Target, a DUF3343 domain-containing protein from Tissierellia: MREEKYYIVILESKNHAVQLIYILENLGYKRFRLISAPCQIRAGCDFGIEFKNLSDLKIIKNETNRLNTKIKGIYSIERKNKKKIIRKLNHLI

Starting binder, a nanobody: DVQLVESGGGLVQAGGSLRLSCAASGFTVGTVYTYWGRQAPGKGREWVSGIKANSGKTAYASSVKGRFTISRDNAKNTLYLQMNNLKPEDTALYYCARAVRISPSPEEEYEIHWGQGTQVTVSS

This is the structural model for those sequences.
């Protein structure tokens, strides 16, 4: 049985999330994914970046600042069995 | 025990309609956020539509807006998804889910429970 933990950073708009993914791929990073989230805790989704290692948040912050935009939210997602826990980590902004 | 049981899936031709049902037990549908999601073969899970506790405000993914309608019947403790003008890209396992806040502060933790799902296959 496999446990998974990952993180998401939510940006101000879809356009900013698409731009950020493009920039990260051009810098050679292949481990970031564009997503819509966190629709599972409220009606409606925003757009952002999914990543596995919290240490990568520094890279995302640096490139977000270069785009002159803001991080709207940071969340951790942990799945175990049929249970999913979502935590708000906005203190890390 | 919280339980969510989906039904109403099947094979349908493009342009057709289906109505999915989600029978809930162990909680009251109108008191928490509930939503439909879907997972196509080889793809990640996609949120489709949600309905807020109490107010009943709804929201939809852009890919289904105008074609799908979420609703609930509190007396039957059931969540619904009306799917119209179905397309082959709507082919997926559809599941209902609820989210409940389990930590009031300051960590804001949410627990998600979901059902087994019901298969929808849209042929061209």
């Amino acid at each position: 049985m496999r446990e998974e933990k990952y993180y998401i950073v939510i940006l101000e708009s879809k356009n900013h999330a698409v731009q950020l993914i493009y920039i990260l791929e051009n810098l050679g990073y292949k481990r970031f994914r564009l997503i819509s989230a966190p629709c599972q805790i409220r009606a409606g989704c925003d757009f952002g970046i999914e990543f596995k290692n919290l240490s990568d948040l520094k890279i995302i912050k640096n490139e977000t600042n270069r785009l002159n935009t803001k991080i709207k939210g940071i969340y951790s997602i942990e799945r175990k069995n049929k249970k999913k826990i979502i935590r708000k980590l906005n203190h890390l902004i | 025990d919280v339980q969510l049981v989906e039904s109403g899936g099947g094979l349908v031709q493009a342009g057709g309609s289906l109505r999915l049902s989600c029978a809930a037990s162990g909680f009251t549908v109108g008191t928490v956020y509930t939503y439909w999601g879907r997972q196509a073969p080889g793809k990640g899970r996609e949120w489709v539509s949600g309905i807020k506790a109490n107010s009943g405000k709804t929201a939809y993914a852009s890919s289904v807006k105008g074609r799908f309608t979420i609703s609930r019947d509190n007396a039957k403790n059931t969540l619904y998804l009306q799917m119209n003008n179905l397309k082959p890209e709507d082919t997926a396992l559809y599941y209902c889910a609820r989210a409940v806040r389990i930590s009031p502060s300051p960590e804001e933790e949410y627990e998600i429970h979901w059902g087994q799902g019901t298969q929808v296959t849209v042929s061209s």

The site has two parts. The target loop from Cys39 to Cys45 meets binder Tyr33, Tyr35 and Trp47, while the target strand from Lys83 to Lys88 pairs with the backbone of the binder's CDR3 loop. Numbering is sequential along each chain, not by an antibody scheme, and residues are the binder's unless marked as the target's. All structures and effects come from comparing computed models, and none is measured. The starting binder is the first baseline.

Tyr33 to His, Ala59 to Asn and Ile112 to Asp: predicted binding deteriorates sharply versus the baseline. Tyr33 normally hydrogen-bonds to the target loop's backbone, Ala59 touches target Ala43, and Ile112 rests against target Gln40, Lys84 and Ile86. The mutant has no reliable bound structure. A partly buried charge at 112 may be costly, but the replacements cannot be separated.

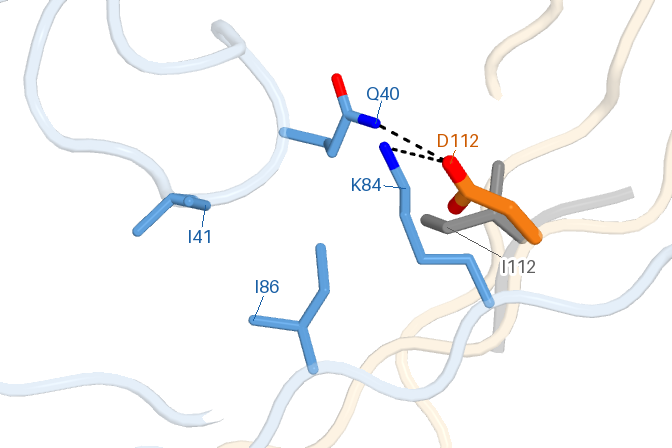
Ile112 to Asp beside target Gln40, Lys84 and Ile86, with the old side chain gray, the new one orange and target residues blue. The close-ups each come from a single predicted structure, whose polar contacts are dashed; some don't hold up in repeat predictions, and the text doesn't count them.

The mutant with Lys57 to Tyr, Tyr110 to Phe and Ile112 to Asn, set against the baseline, is a much weaker predicted binder. Its placement is uncertain. Phe could in principle keep Tyr110's contact with target Ile41 and its backbone bond to target Ile86, so the polar Asn112 seems a likelier cause.

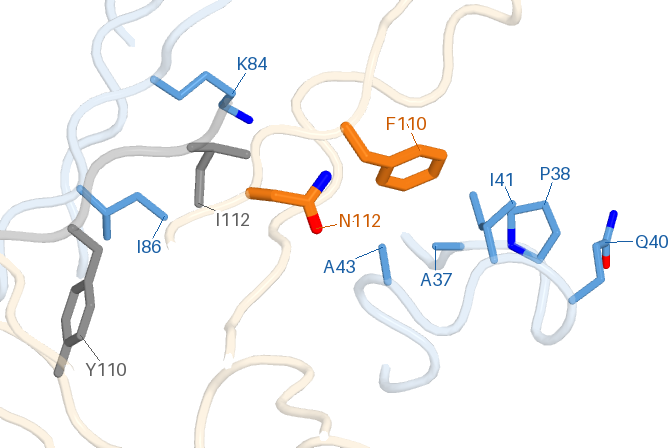
Ile112 to Asn and Tyr110 to Phe, with target Gln40, Ile41, Lys84 and Ile86.

With Ala59 to Trp, Glu107 to Trp and Glu111 to Tyr, the nanobody is expected to bind worse. No dependable complex emerges. The changes remove Glu111's salt bridge to target Lys83, add bulk beside target Ala43 and take away an acid that grazes target Lys88. Any of these could matter.

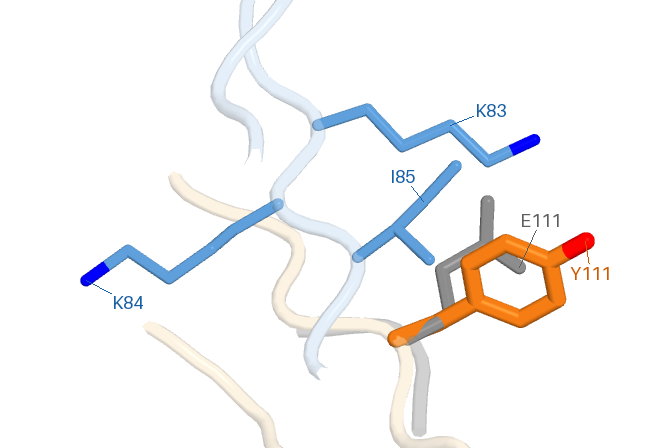
Glu111 to Tyr, with target Lys83, Lys84 and Ile85.

Compared with the baseline, the binder carrying Lys52 to Val and Ile112 to Tyr shows a large loss of predicted affinity. Lys52 lies against target Ala43 beforehand, and the new contacts are unresolved. A ring at 112 may crowd that residue's backbone pairing with target Lys84.

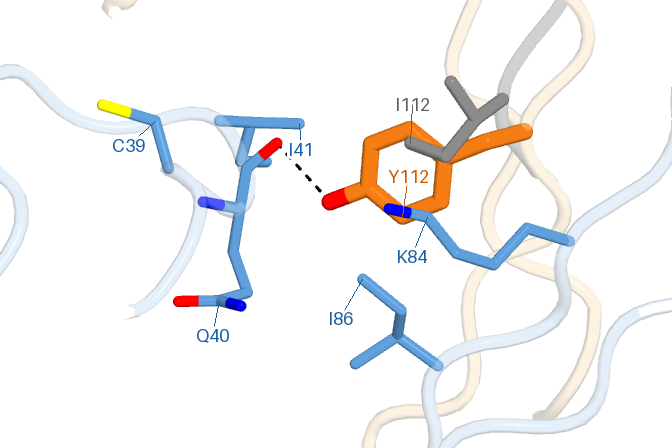
Ile112 to Tyr among target Gln40, Ile41, Lys84 and Ile86.

Ala99 to Asn and Ile112 to Trp: computed binding falls steeply, and the binder cannot be placed with confidence. Ala99 sits against target Ile41, and Ile112 between the target's loop and strand. Both side chains grow, which suggests too little room.

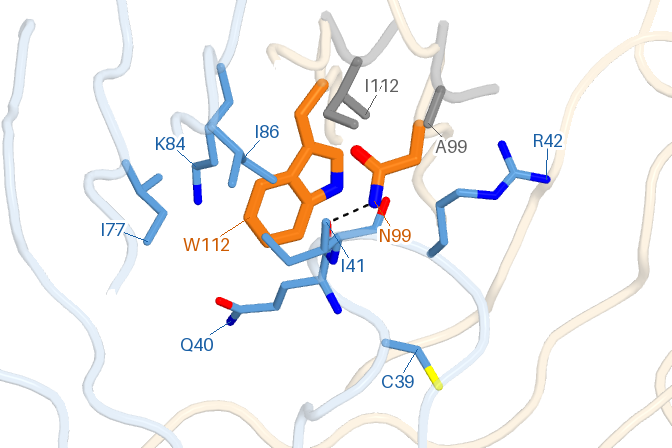
Ile112 to Trp and Ala99 to Asn, with target Gln40, Ile41, Lys84 and Ile86.

The mutant with Tyr35 to Thr and Ile102 to Lys is a weaker predicted binder than the baseline. Its bound geometry is unclear. Thr may be too short to reach target Gln40 as Tyr35 does, and Lys102 brings positive charge toward a basic strand, where Ile102 only brushes target Ile85.

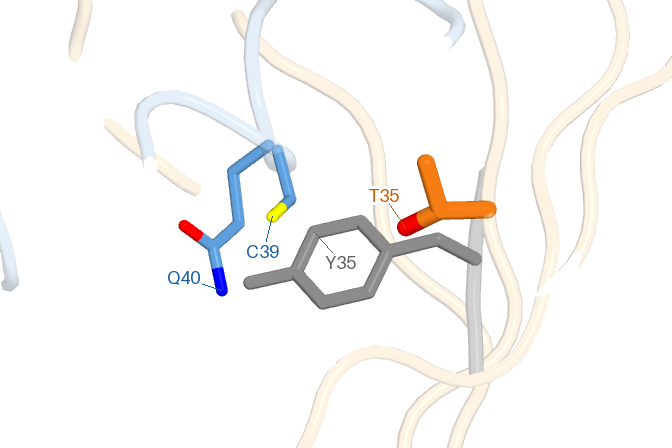
Tyr35 to Thr beside target Cys39 and Gln40.

With Tyr35 to Glu, Glu107 to Ser and Glu111 to Tyr, the nanobody is modelled to bind far worse. It gives up both the ring against target Gln40 and the acid paired with target Lys83. Without a trustworthy structure, these remain only plausible causes.

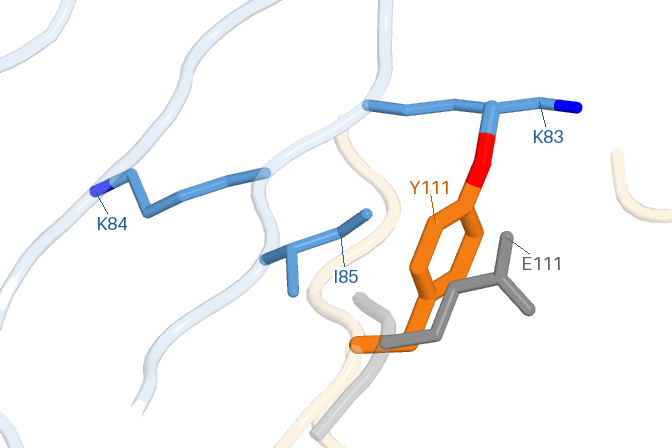
Glu111 to Tyr alongside target Lys83, Lys84 and Ile85.

Compared with the baseline, the binder carrying Lys52 to Glu, Glu107 to Asp and Ile112 to Val shows a gain in predicted affinity. Glu52 stays against target Ala43 and adds a hydrogen bond to its backbone, and Asp107 bonds to target His91. Val112 packs less than Ile but preserves the backbone pairing with target Lys84. The new hydrogen bonds may explain the gain, and all three replacements enter the baseline.

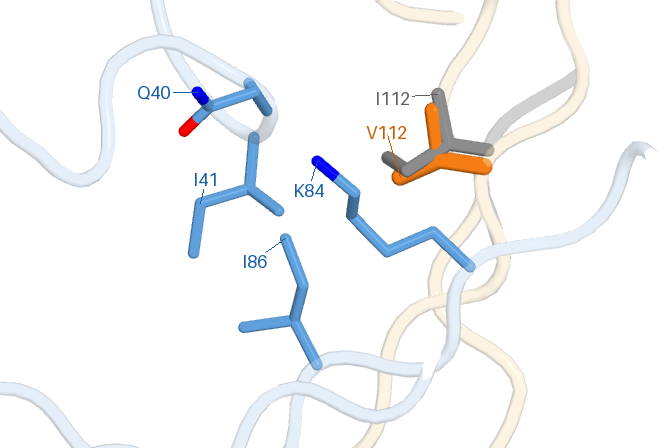
Ile112 to Val, with target Gln40, Ile41, Lys84 and Ile86.

Gly50 to Leu and Glu111 to Gln: predicted binding deteriorates greatly, leaving no credible complex. Gly50 just reaches target Ala43, so Leu may collide with the loop. Gln keeps the shape of Glu111 but lacks the charge for a salt bridge.

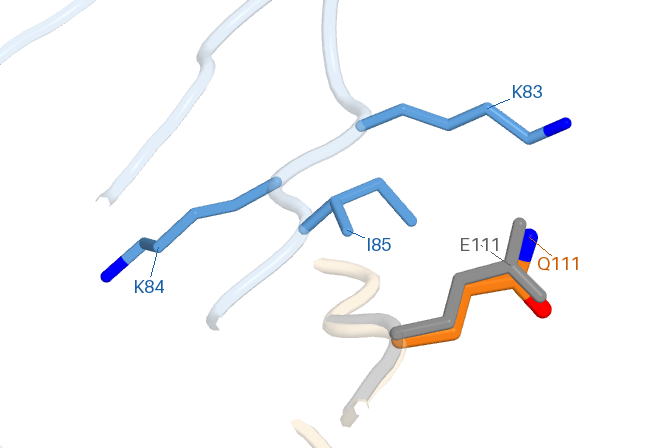
Glu111 to Gln near target Lys83, Lys84 and Ile85.

The mutant with Gly30 to Ser, Ala99 to Thr and Pro106 to Gln is a stronger predicted binder than the baseline. Thr99 keeps the contact with target Ile41 and adds a hydrogen bond to the backbone of target Gln40. Where Pro106 only skims target Lys88, Gln106 lies against target His91 and bonds through its own backbone to target Asn90. Neighbouring Asp107 gains contact with target Leu89 and the backbone of target His91. Ser30 makes no lasting contact, so the benefit probably arises at 99 or 106. All three are carried forward.

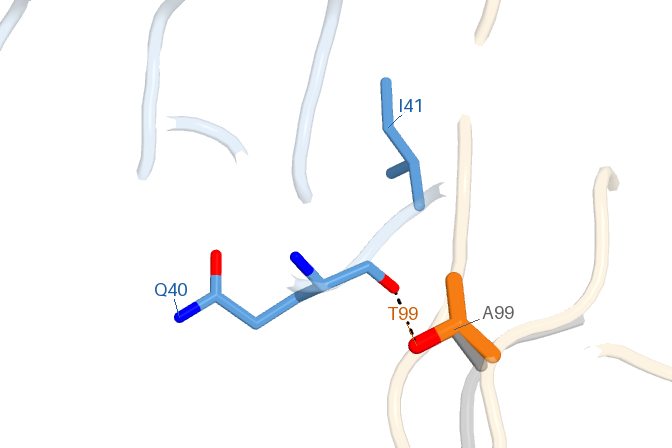
Ala99 to Thr beside target Gln40 and Ile41.

With Tyr33 to Phe and Gly50 to Asp, the nanobody is expected to bind much worse. Its position on the target is unresolved. Phe lacks the hydroxyl that can bond to the backbone of target Cys39 and Arg42, and Asp50 may force a charge into a tight space near target Ala43.

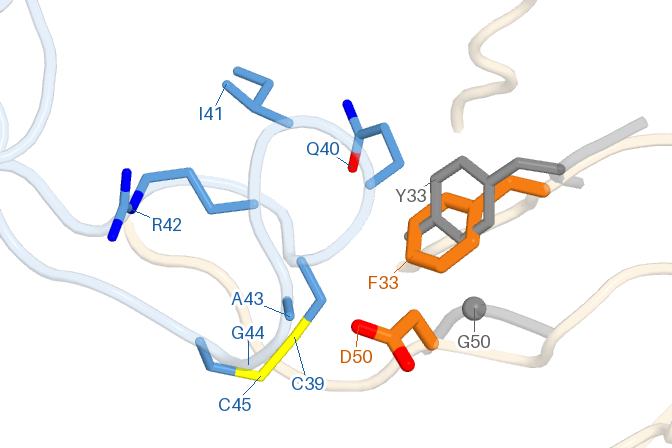
Tyr33 to Phe and Gly50 to Asp, with the target loop from Cys39 to Cys45.

Relative to the baseline, the binder carrying Glu52 to Pro and Glu111 to Ala shows a large loss of computed affinity. Position 52 lets go of target Arg42 and Ala43, and Ala111 loses the salt bridge, only grazing the strand. Farther off, Gln106 releases target Asn90 and His91, so both parts of the site appear to loosen.

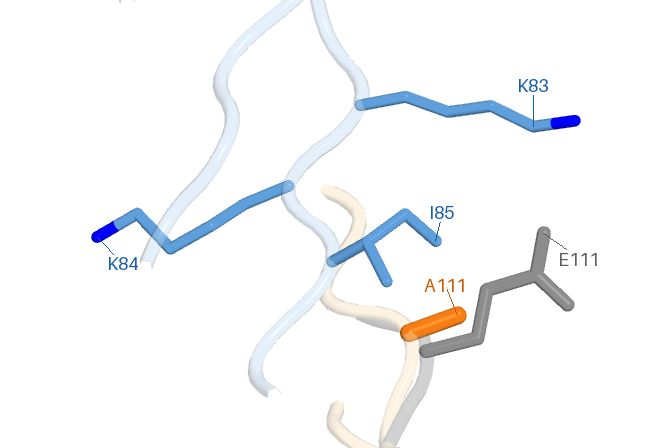
Glu111 to Ala, with target Lys83, Lys84 and Ile85.

Gln106 to Val and Asp107 to Glu: predicted binding drops far below the baseline. Val106 has no stable contact, and the longer Glu107 forms a salt bridge with target Arg87 in place of Asp's hold on target Leu89, Asn90 and His91. The new ion pair apparently cannot make up for the lost hydrogen bonds and packing.

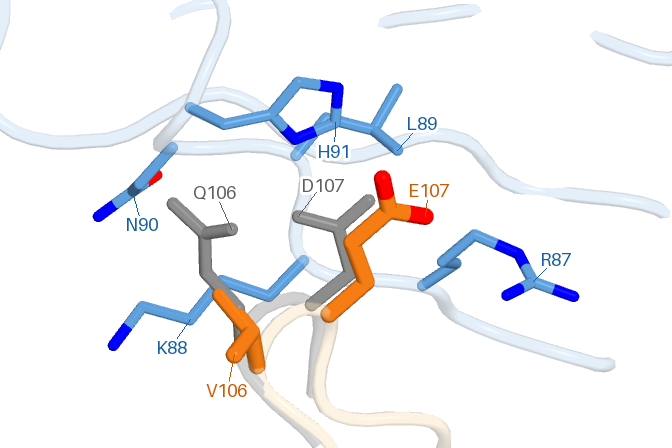
Asp107 to Glu and Gln106 to Val, with target Arg87 through His91.

The mutant with Tyr35 to Ile, Asp107 to Lys and Val112 to Ile is a far weaker predicted binder. No reliable structure results. Ile112 is accommodated in the starting complex, so suspicion falls on the charge reversal near target His91 or the missing ring at target Gln40.

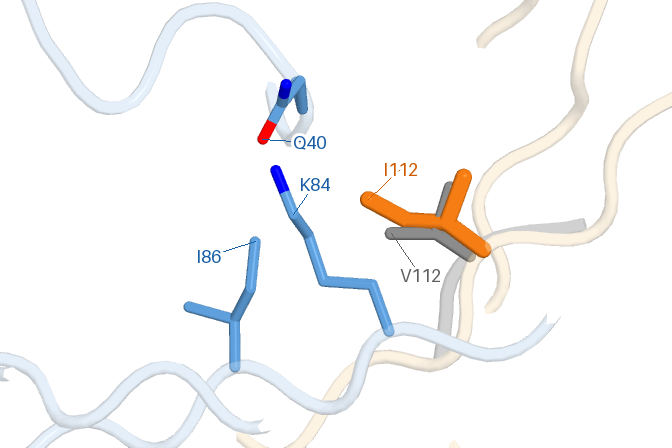
Val112 to Ile among target Gln40, Lys84 and Ile86.

With Arg101 to Leu and Ser105 to Gly, the nanobody is predicted to bind better. The contacts do not explain this: neither position steadily touches the target before or after, and Glu108 loses a hydrogen bond to target Asn90. Less positive charge or a more flexible CDR3 might help. Both replacements join the baseline.

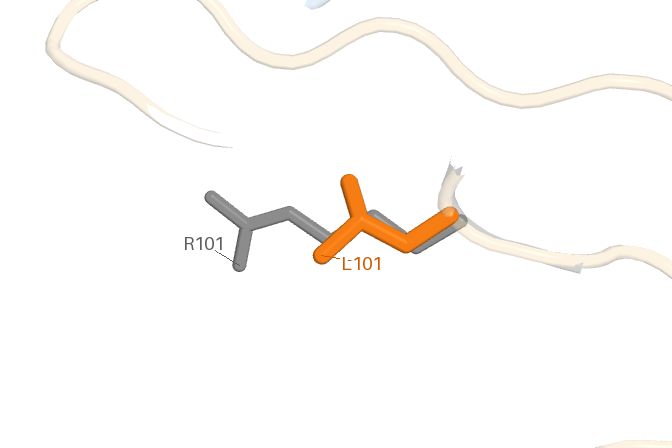
Arg101 to Leu, with no target residue near enough to draw.

Compared with the baseline, the binder carrying Val29 to Ser and Glu109 to Val shows a gain in modelled affinity. Position 29 stays off the interface, and Val109 lies against target Arg87 without Glu's salt bridge. Lys57 gains contact with target Ala43 and Trp114 with target Lys83, while Tyr33 loses its bond to target Cys39 and Val112 its contact with target Ile86. This exchange offers no clear cause, though the salt bridge looks dispensable. Both replacements are kept.

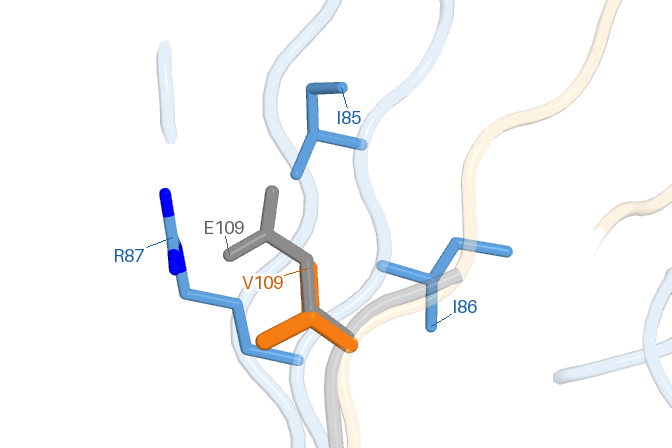
Glu109 to Val beside target Ile85, Ile86 and Arg87.

Tyr35 to Leu, Glu52 to Gln and Val112 to Ala: predicted binding deteriorates versus the baseline. Leu35 still touches target Gln40, and Ala112 still pairs with target Lys84. However, Gln52 lacks Glu's bond to the backbone of target Ala43, and Trp47 loses its bond to target Cys39, suggesting a looser hold on the loop.

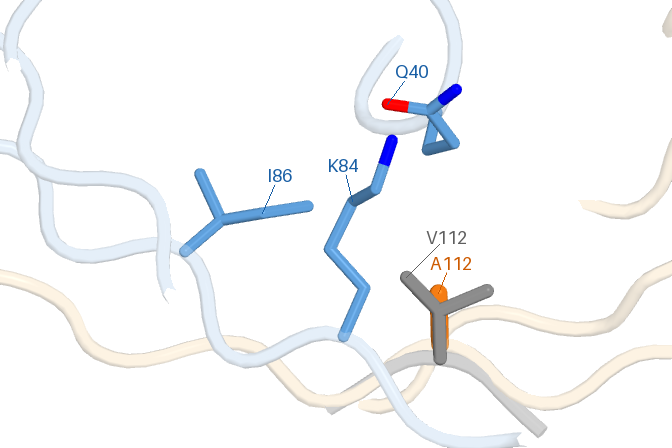
Val112 to Ala, with target Gln40, Lys84 and Ile86.

The mutant with Gly105 to Ser and Gln106 to Pro, set against the baseline, is a roughly equivalent predicted binder. Pro106 loses contact with target His91 but keeps the backbone bond to target Asn90, while Asp107 gains packing against target Lys88 and Tyr110 against target Ile86. The Gln side chain therefore seems inessential. The baseline stays unchanged.

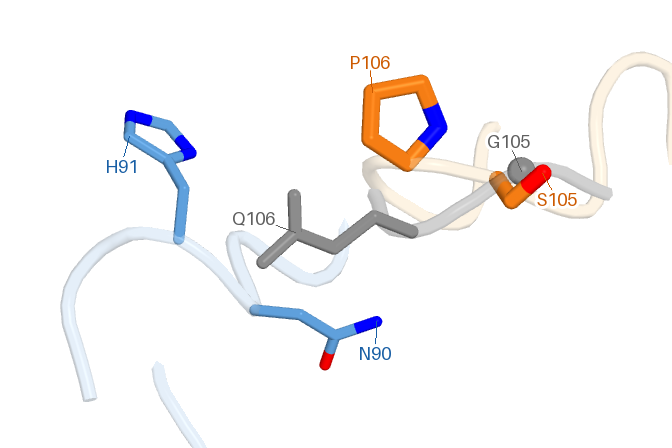
Gln106 to Pro and Gly105 to Ser near target Asn90 and His91.

The best design overall, predicted to bind far better than the start, is: DVQLVESGGGLVQAGGSLRLSCAASGFTSSTVYTYWGRQAPGKGREWVSGIEANSGKTAYASSVKGRFTISRDNAKNTLYLQMNNLKPEDTALYYCARTVLISPGQDEVYEVHWGQGTQVTVSS

Its replacements are Ser29, Ser30, Glu52, Thr99, Leu101, Gly105, Gln106, Asp107, Val109 and Val112, and its interface is modelled with confidence.

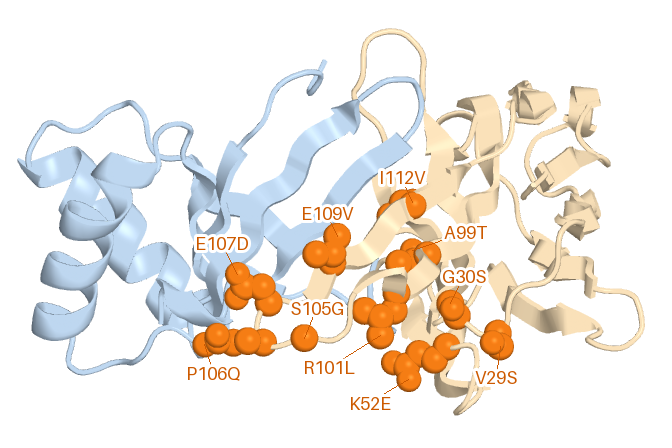
The whole final complex, with the target pale blue, the binder pale orange and side chains that differ from the start as orange spheres.

The predictions favor a binder that holds the target's loop and strand together, although every replacement comes in a group and individual roles are inferred. At the loop, they favor aromatic Tyr33, Tyr35 and Trp47, small residues at 50 and 59, and Glu52 and Thr99 to hydrogen-bond with the target backbone. Along the strand, they favor backbone pairing through 108, 110 and 112, a modest nonpolar side chain such as Val at 112, and Trp114 against the target's lysines. Acids appear useful in particular places: Glu111 opposite target Lys83 and the short Asp107 at target Asn90 and His91, whereas a salt bridge to target Arg87 seems optional. The predictions disfavor mutants that put polar or aromatic residues at 112, neutralize 111, enlarge 50, lengthen Asp107 or give up either tyrosine at 33 and 35.